Mutating a nanobody against a DUF1801 protein

The target is a DUF1801 domain-containing protein from the Bacteroidota/Chlorobiota group, and the sequence used may be a single domain of it.

Target sequence: MNYSKAVSDYINFAPSDQFEILETLRKLIHTNVKNVSEAIKWNMPVFSNPKNFCYLQSTKNHVTLGFYNPERINDSANLLEGTGKVMKHVKIKSKDEINTELFSKWLKIVSS

Starting nanobody: EVQLVESGGGLVQAGGSLRLSCVASGITSGLEFMAWYRQPPGNERDWVATIDDEGTVYADSVKGRFTVSRDNAKNTLYLQMNSLEPEDTATYYCWDEFREIWGQGTLVTVSS

Structure prediction before any mutation:
């Protein structure tokens, strides 16, 4: 896995209750997408292959997992939030809220 | 506190051109992931274009006629609109994708 120091530092500086969420999501991204590049952009981790396909954001109350090209996702349960056309996101407040199977599917769709 | 203010709207004849500006205040990191939307009278707000670090993506209805640019030194986003049609009549809004902030809008009226 091609982990950058900048993203590792971002995750290490995050609130302790968000560290496991961020590390779990980062691992999920690298596991489901080949040849992932990561960098800090806009003061948050952004993941690309070779175009940007998702991001992670630590906020005061939650972690955001954001997806580019959300129109490619069949979100039948209407879980994606946001008013933007180009990006939608989910908010994650605890490790239990990480839907590994669903998020793996979405990551493969937006990165292909 | 971040605020977005659009300007440059007005009445223009079909076939004409207009340049809209969106000035951001209260930011320190520049205009990195921004969009233009428009709301035709009596209709929902429609996506026009998005600009990020990888370039600009346009709605099919405006490709070749509209151009987005930005000047991060002035914290200003631009929309150059050429070959305007009556169907382009709308209130135009800028949108900051990550901050999820709308501007107040600027009205463009294209007369036949």
């Amino acid at each position: 896995m091609n982990y950058s120091k900048a993203v590792s530092d971002y995750i290490n500086f995050a609130p302790s209750d968000q560290f496991e969420i961020l590390e779990t999501l980062r691992k999920l991204i690298h596991t489901n997408v080949k040849n992932v590049s990561e960098a800090i952009k806009w003061n948050m981790p952004v993941f690309s292959n070779p175009k940007n396909f998702c991001y992670l954001q630590s906020t005061k109350n939650h972690v955001t997992l954001g997806f580019y090209n959300p129109e490619r996702i069949n979100d039948s349960a209407n879980l994606l939030e946001g008013t933007g056309k180009v990006m939608k996101h989910v908010k994650i407040k605890s490790k239990d809220e990480i839907n590994t199977e669903l998020f793996s599917k979405w990551l493969k769709i937006v990165s292909s | 506190e971040v605020q977005l203010v659009e300007s440059g709207g007005g009445l223009v004849q079909a076939g004409g051109s207009l340049r809209l500006s969106c000035v951001a205040s209260g930011i320190t990191s520049g205009l990195e992931f921004m969009a233009w939307y428009r709301q035709p009278p009596g209709n929902e707000r429609d996506w026009v274009a998005t600009i990020d670090d990888e370039g600009t993506v346009y709605a099919d209805s405006v490709k070749g006629r509209f151009t987005v640019s930005r000047d991060n030194a002035k914290n200003t986003l631009y929309l150059q609109m050429n070959s305007l049609e009556p169907e382009d009549t709308a209130t135009y809004y800028c949108w900051d994708e990550f901050r999820e902030i709308w501007g107040q809008g600027t009205l463009v009226t294209v007369s036949s």

The site spans strands and loops. It offers aromatic and hydrophobic side chains (W42, M44, Y55, Y68, V86, M87), lysines (K41, K51, K85) and polar groups (N43, N52, N69, T83). Both chains are numbered sequentially, without an antibody numbering scheme. All structures and effects described here come from computation, with nothing measured at the bench. Each mutant is built from, and compared with, the working design, meaning the best nanobody so far.

1. E32W replaces a CDR1 glutamate that rests against target W42 and hydrogen-bonds to it. Predicted affinity is about the same, so the starting nanobody remains the working design. The tryptophan keeps the packing without the hydrogen bond, suggesting that this bond is dispensable.

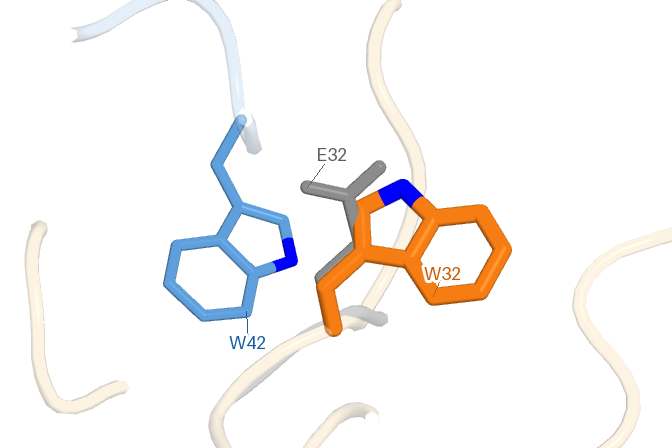
E32W beside target W42, with the old side chain gray, the new one orange and target residues blue. Each close-up shows one of several predicted models, with close polar atoms joined by dashes; the discussion ignores those that don't recur across predictions.

2. A35P changes a CDR1 alanine with no steady target contact, and T50R a CDR2 threonine that lies against target V86. By the model, this mutant is far less likely to bind, and it is dropped. No reliable binding mode emerges, so contacts cannot explain the loss.

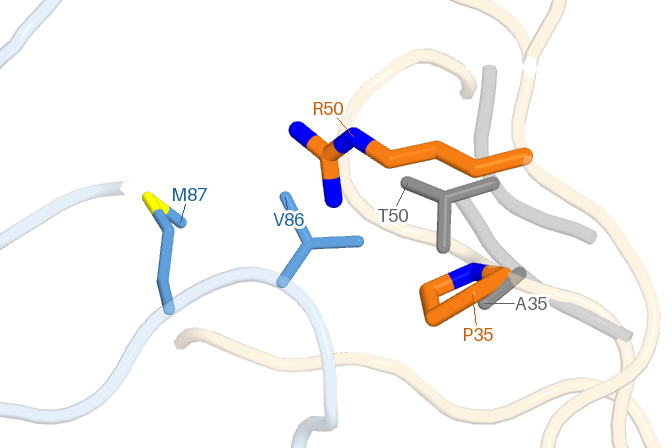
T50R and A35P near target V86 and M87, with the two designs superimposed.

3. L31Q, E54Q and W95H come together. L31 has no steady partner, E54 touches target K51 and N52 and bonds to the N52 backbone, and W95 in CDR3 leans on target T83. Predicted affinity rises, making this the working design. Q31 forms a backbone hydrogen bond with target W42, Q54 bonds to the backbones of P50 and N52, and H95 bonds to T83. Unlike glutamate, glutamine can donate hydrogen bonds to backbone carbonyls, which may help, but the credit cannot be divided.

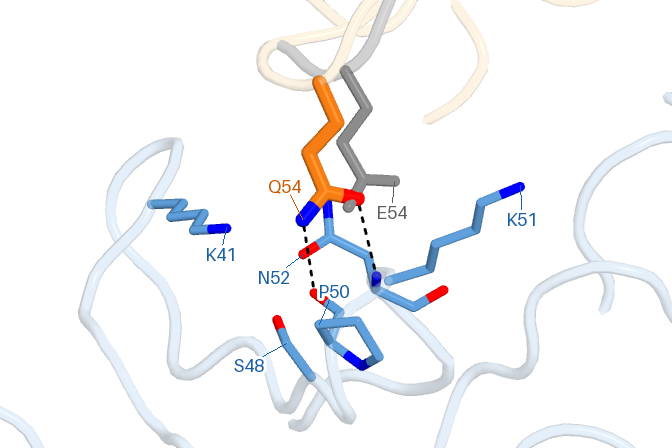
E54Q among target K41, S48, P50, K51 and N52.

4. E32D, F33L and Q54K alter a glutamate that grazes target W42, a phenylalanine against Y68 and M87, and the glutamine bonded to the P50 and N52 backbones. Predicted affinity falls, and the mutant is set aside. D32 and L33 keep similar contacts, while K54 loses the backbone bonds and sits near target K41. Repulsion between the lysines plausibly contributes.

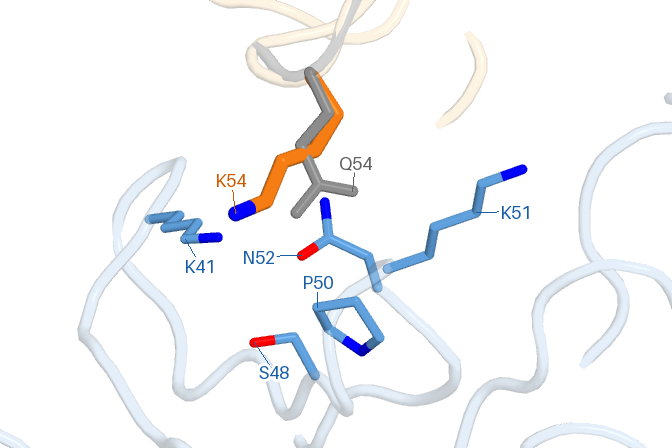
Q54K with target K41, S48, P50, K51 and N52.

5. T50R is tried alone, at a threonine that now only brushes target V86. The model finds this mutant more likely to bind, and it becomes the working design. R50 lies along V86 and hydrogen-bonds to target N69, while nanobody Q54 gains a bond to N52. Arginine's long stem and polar tip probably reach what threonine cannot.

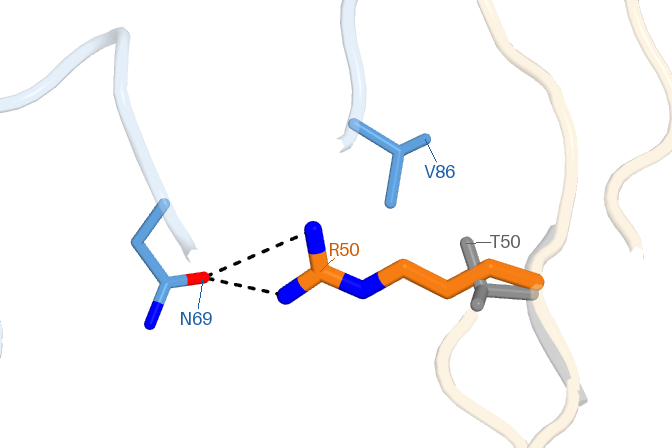
T50R beside target N69 and V86.

6. D52W replaces a CDR2 aspartate that touches target W42 and hydrogen-bonds to target N52. Predicted affinity falls sharply, and D52 stays. The model cannot settle on a placement for the mutant. A large ring may simply not fit where the short polar side chain sat.

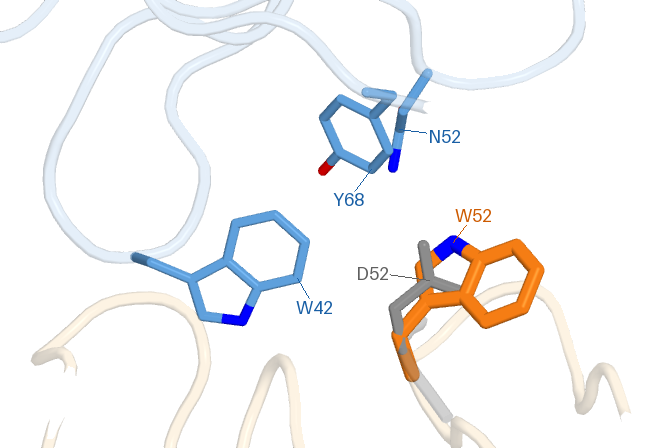
D52W near target W42, N52 and Y68, with the two designs superimposed.

7. E32W and F98L change the glutamate grazing target W42 and a CDR3 phenylalanine nestled among target W42, M44, Y55 and M87. Predicted affinity holds level, and the working design stands. W32 makes little contact, L98 keeps all its neighbours except M44, and nanobody W102 gains a bond to T83. A smaller hydrophobic residue seems adequate at 98 in this setting.

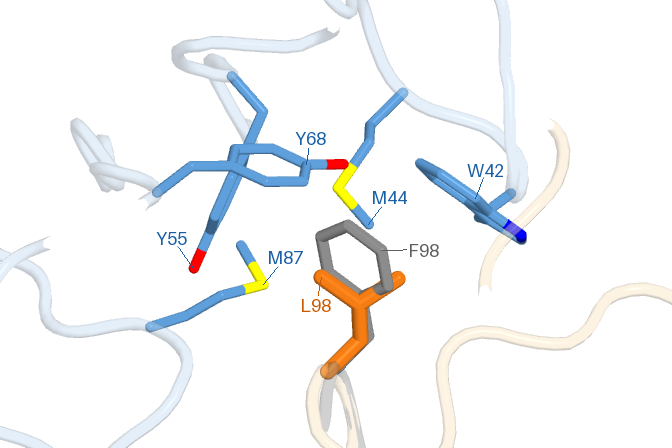
F98L among target W42, M44, Y55, Y68 and M87.

8. Q31R and E97R replace the glutamine with a backbone bond to target W42 and a CDR3 glutamate lying against target V86. The mutant is much less likely to bind, by the model, and is discarded. The nanobody docks differently, with R31 lacking a steady partner and R97 against W42. Extra positive charge may suit this lysine-bearing site poorly, although R50 shows it is not excluded everywhere.

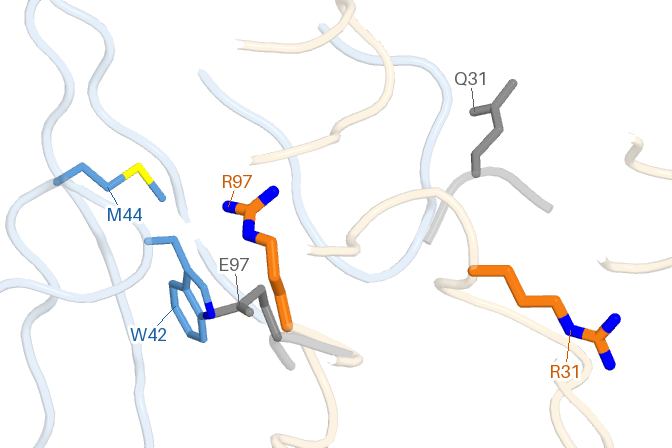
E97R and Q31R with target W42 and M44, the two designs superimposed.

9. E32M and A35P change residues that only skim target W42 and V86, respectively. Predicted affinity rises, and both mutations enter the working design. M32 makes a backbone hydrogen bond with W42, and P35 sits against V86. Nanobody F33 shifts from Y68 to W42, E97 bonds to the M87 backbone, and R50 loses its bond to N69. Proline may help by shaping the chain, though neither mutation is isolated. P35 and R50 fared badly together in mutant 2, so the surrounding sequence evidently matters.

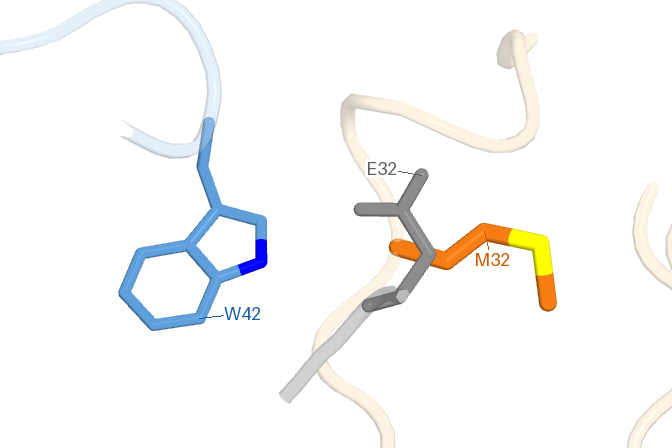
E32M beside target W42.

10. F98W enlarges the ring among target W42, M44, Y55 and M87, and E100D shortens a glutamate that touches T83 and bonds to its backbone. By the model, binding becomes less likely, so neither is kept. W98 retains the same neighbours and D100 adds contacts at G82 and T83, but nanobody H95 loses its bond to T83. That loss may matter, though the contacts give no clear explanation.

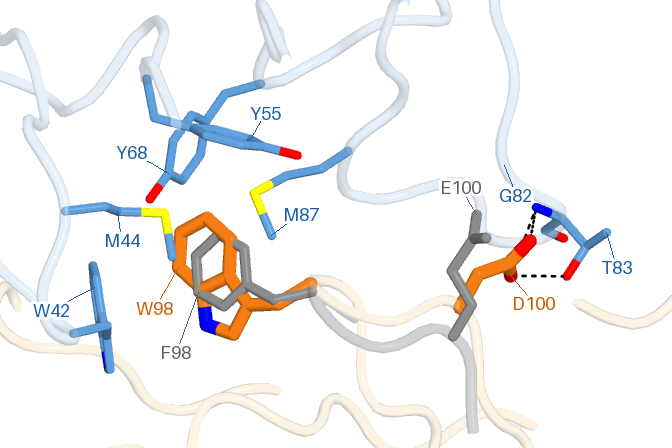
F98W and E100D with target W42, M44, Y55, Y68, G82, T83 and M87.

11. F33Y, D53E and E97M are combined. F33 contacts target W42, V86 and M87, D53 forms a salt bridge with K41 and a hydrogen bond with N52, and E97 bonds to the V86 and M87 backbones. Predicted affinity drops steeply, and the mutant is abandoned. No dependable complex is obtained. Methionine cannot replace glutamate's side-chain hydrogen bonding, but any of the mutations could be responsible.

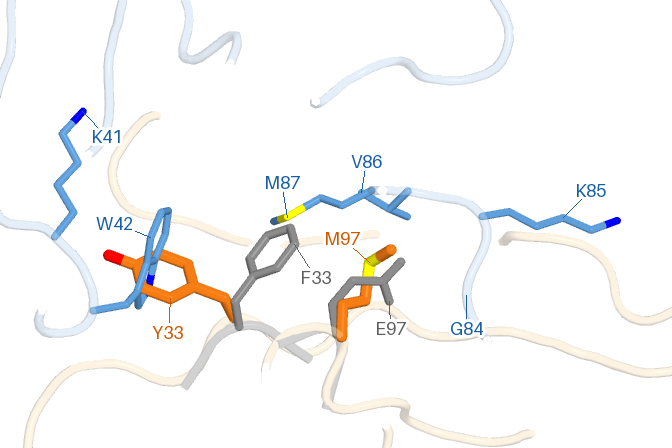
E97M and F33Y near target K41, W42, G84, K85, V86 and M87, with the two designs superimposed.

12. G30A, P35F and D53E alter a glycine at the edge of target W42, the proline against V86, and the aspartate paired with K41 and N52. The mutant is far less likely to bind, by the model, and goes no further. E53 keeps both partners, A30 still makes little contact, and F35 still meets V86. However, nanobody M32 loses its bond to W42, and F33 and Y37 lose contacts at V86, suggesting a disturbed fit around CDR1.

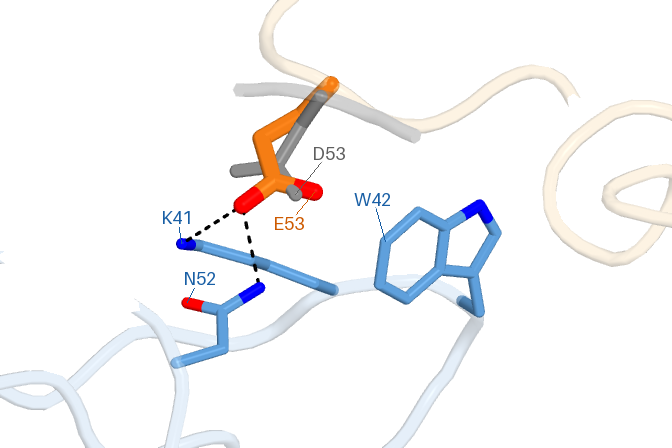
D53E with target K41, W42 and N52.

13. R50W, Q54W and H95Y put larger aromatics in place of the arginine against target V86, the glutamine bonded to P50 and N52, and the histidine bonded to T83. Predicted affinity falls a long way, leaving the working design unchanged. W50 still meets V86 and Y95 still bonds to T83, but W54 merely rests against P50 and K51. Its missing hydrogen bonds are a plausible cost, alongside rearranged CDR1 contacts.

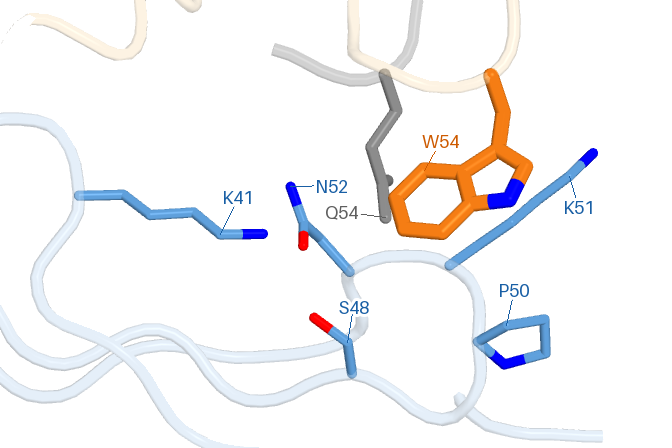
Q54W among target K41, S48, P50, K51 and N52.

14. M32W, D52Y and F98L change the methionine with a backbone bond to target W42, the aspartate touching W42, and the phenylalanine among W42, M44, Y55 and M87. The model makes binding much less likely, and none is adopted. W32 keeps the bond, L98 loses M87, and Y52 has no steady contact. Since W32 and L98 were tolerated in mutant 7, D52Y is the main suspect, echoing D52W.

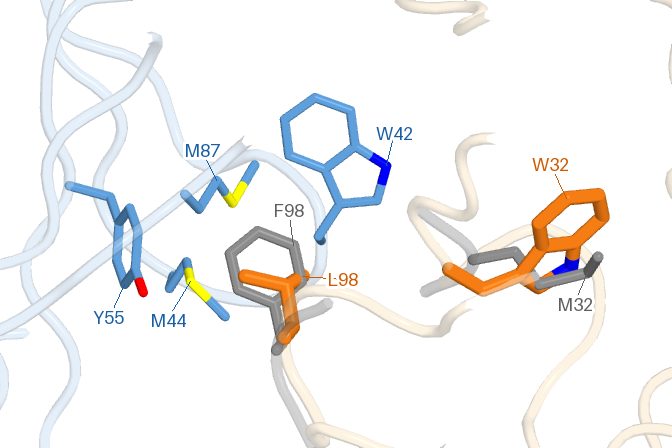
F98L and M32W with target W42, M44, Y55 and M87.

15. M32V replaces the methionine whose backbone bond reaches target W42. Predicted affinity is essentially unchanged, and M32 is retained. V32 only brushes W42, while nanobody D46 gains a salt bridge with target K85. Position 32 again appears forgiving.

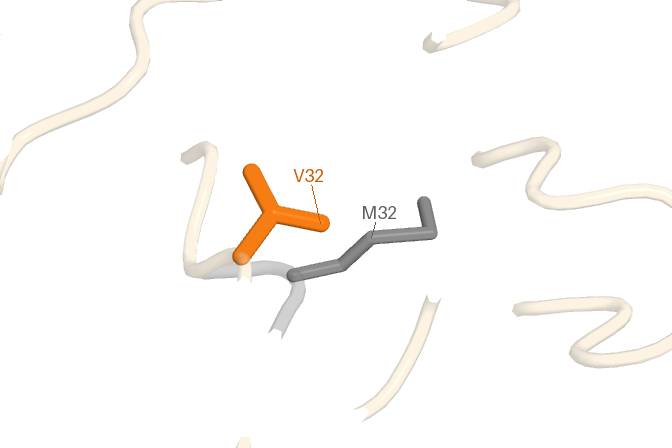
Close-up of M32V, with no target residue near enough to be drawn.

16. Q31N, F33L and D53L alter the glutamine against target N43, the ring against W42, V86 and M87, and the aspartate paired with K41 and N52. Predicted affinity plunges, and the mutant is rejected. Its position on the target is uncertain. Leucine can form neither D53's salt bridge nor its hydrogen bond, though the other mutations may share the blame.

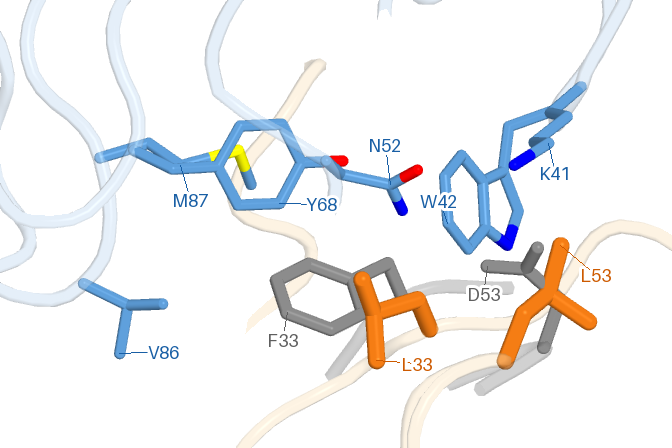
D53L and F33L with target K41, W42, N52, Y68, V86 and M87.

17. D53N removes the charge facing target K41, and H95W restores the original tryptophan in place of the histidine bonded to T83. By the model, the mutant is far less likely to bind, and the working design stays. No convincing docking is found. Weakening polar anchors on both sides of the site may be the cause, but the effects cannot be separated.

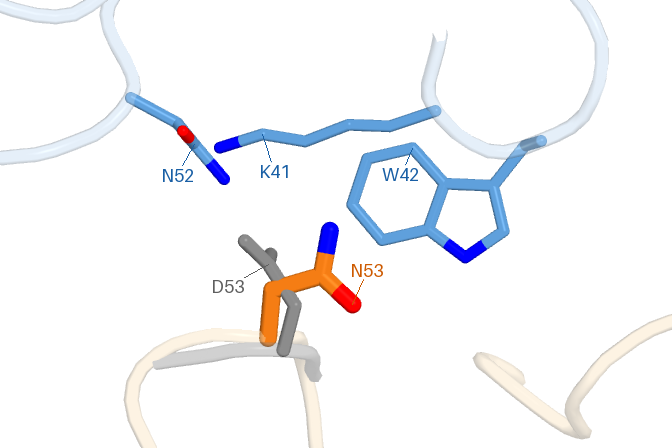
D53N near target K41, W42 and N52, with the two designs superimposed.

The best design overall is mutant 9, carrying L31Q, E32M, A35P, T50R, E54Q and W95H. Its predicted affinity is far above that of the start, and its interface is modelled with confidence.

Final nanobody: EVQLVESGGGLVQAGGSLRLSCVASGITSGQMFMPWYRQPPGNERDWVARIDDQGTVYADSVKGRFTVSRDNAKNTLYLQMNSLEPEDTATYYCHDEFREIWGQGTLVTVSS

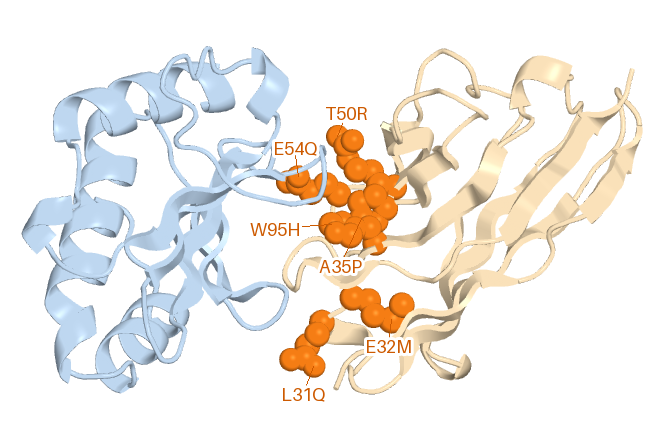
The final complex, with the target pale blue, the nanobody pale orange and side chains that differ from the start as orange spheres.

For this target, the predictions favor a hydrophobic centre with polar anchors around it. Nanobody F33 and F98 cover the target patch of W42, M44, Y55, V86 and M87, with P35, W47 and R50 also against V86. In CDR2, they favor short aspartates at 52 and 53, the latter facing target K41, and a neutral hydrogen-bonding glutamine at 54 for P50 and N52. Along the target stretch from T83 to M87, they favor the hydrogen-bonding side chains of Y37, H95, E97 and E100, with E44 pairing with target K85. Position 32 accepts varied side chains.

The predictions argue against bulky aromatics at 52 and, less directly, against lysine or tryptophan at 54 and changes to D53 or E97. Those latter warnings rest on combined mutations, so they are less certain.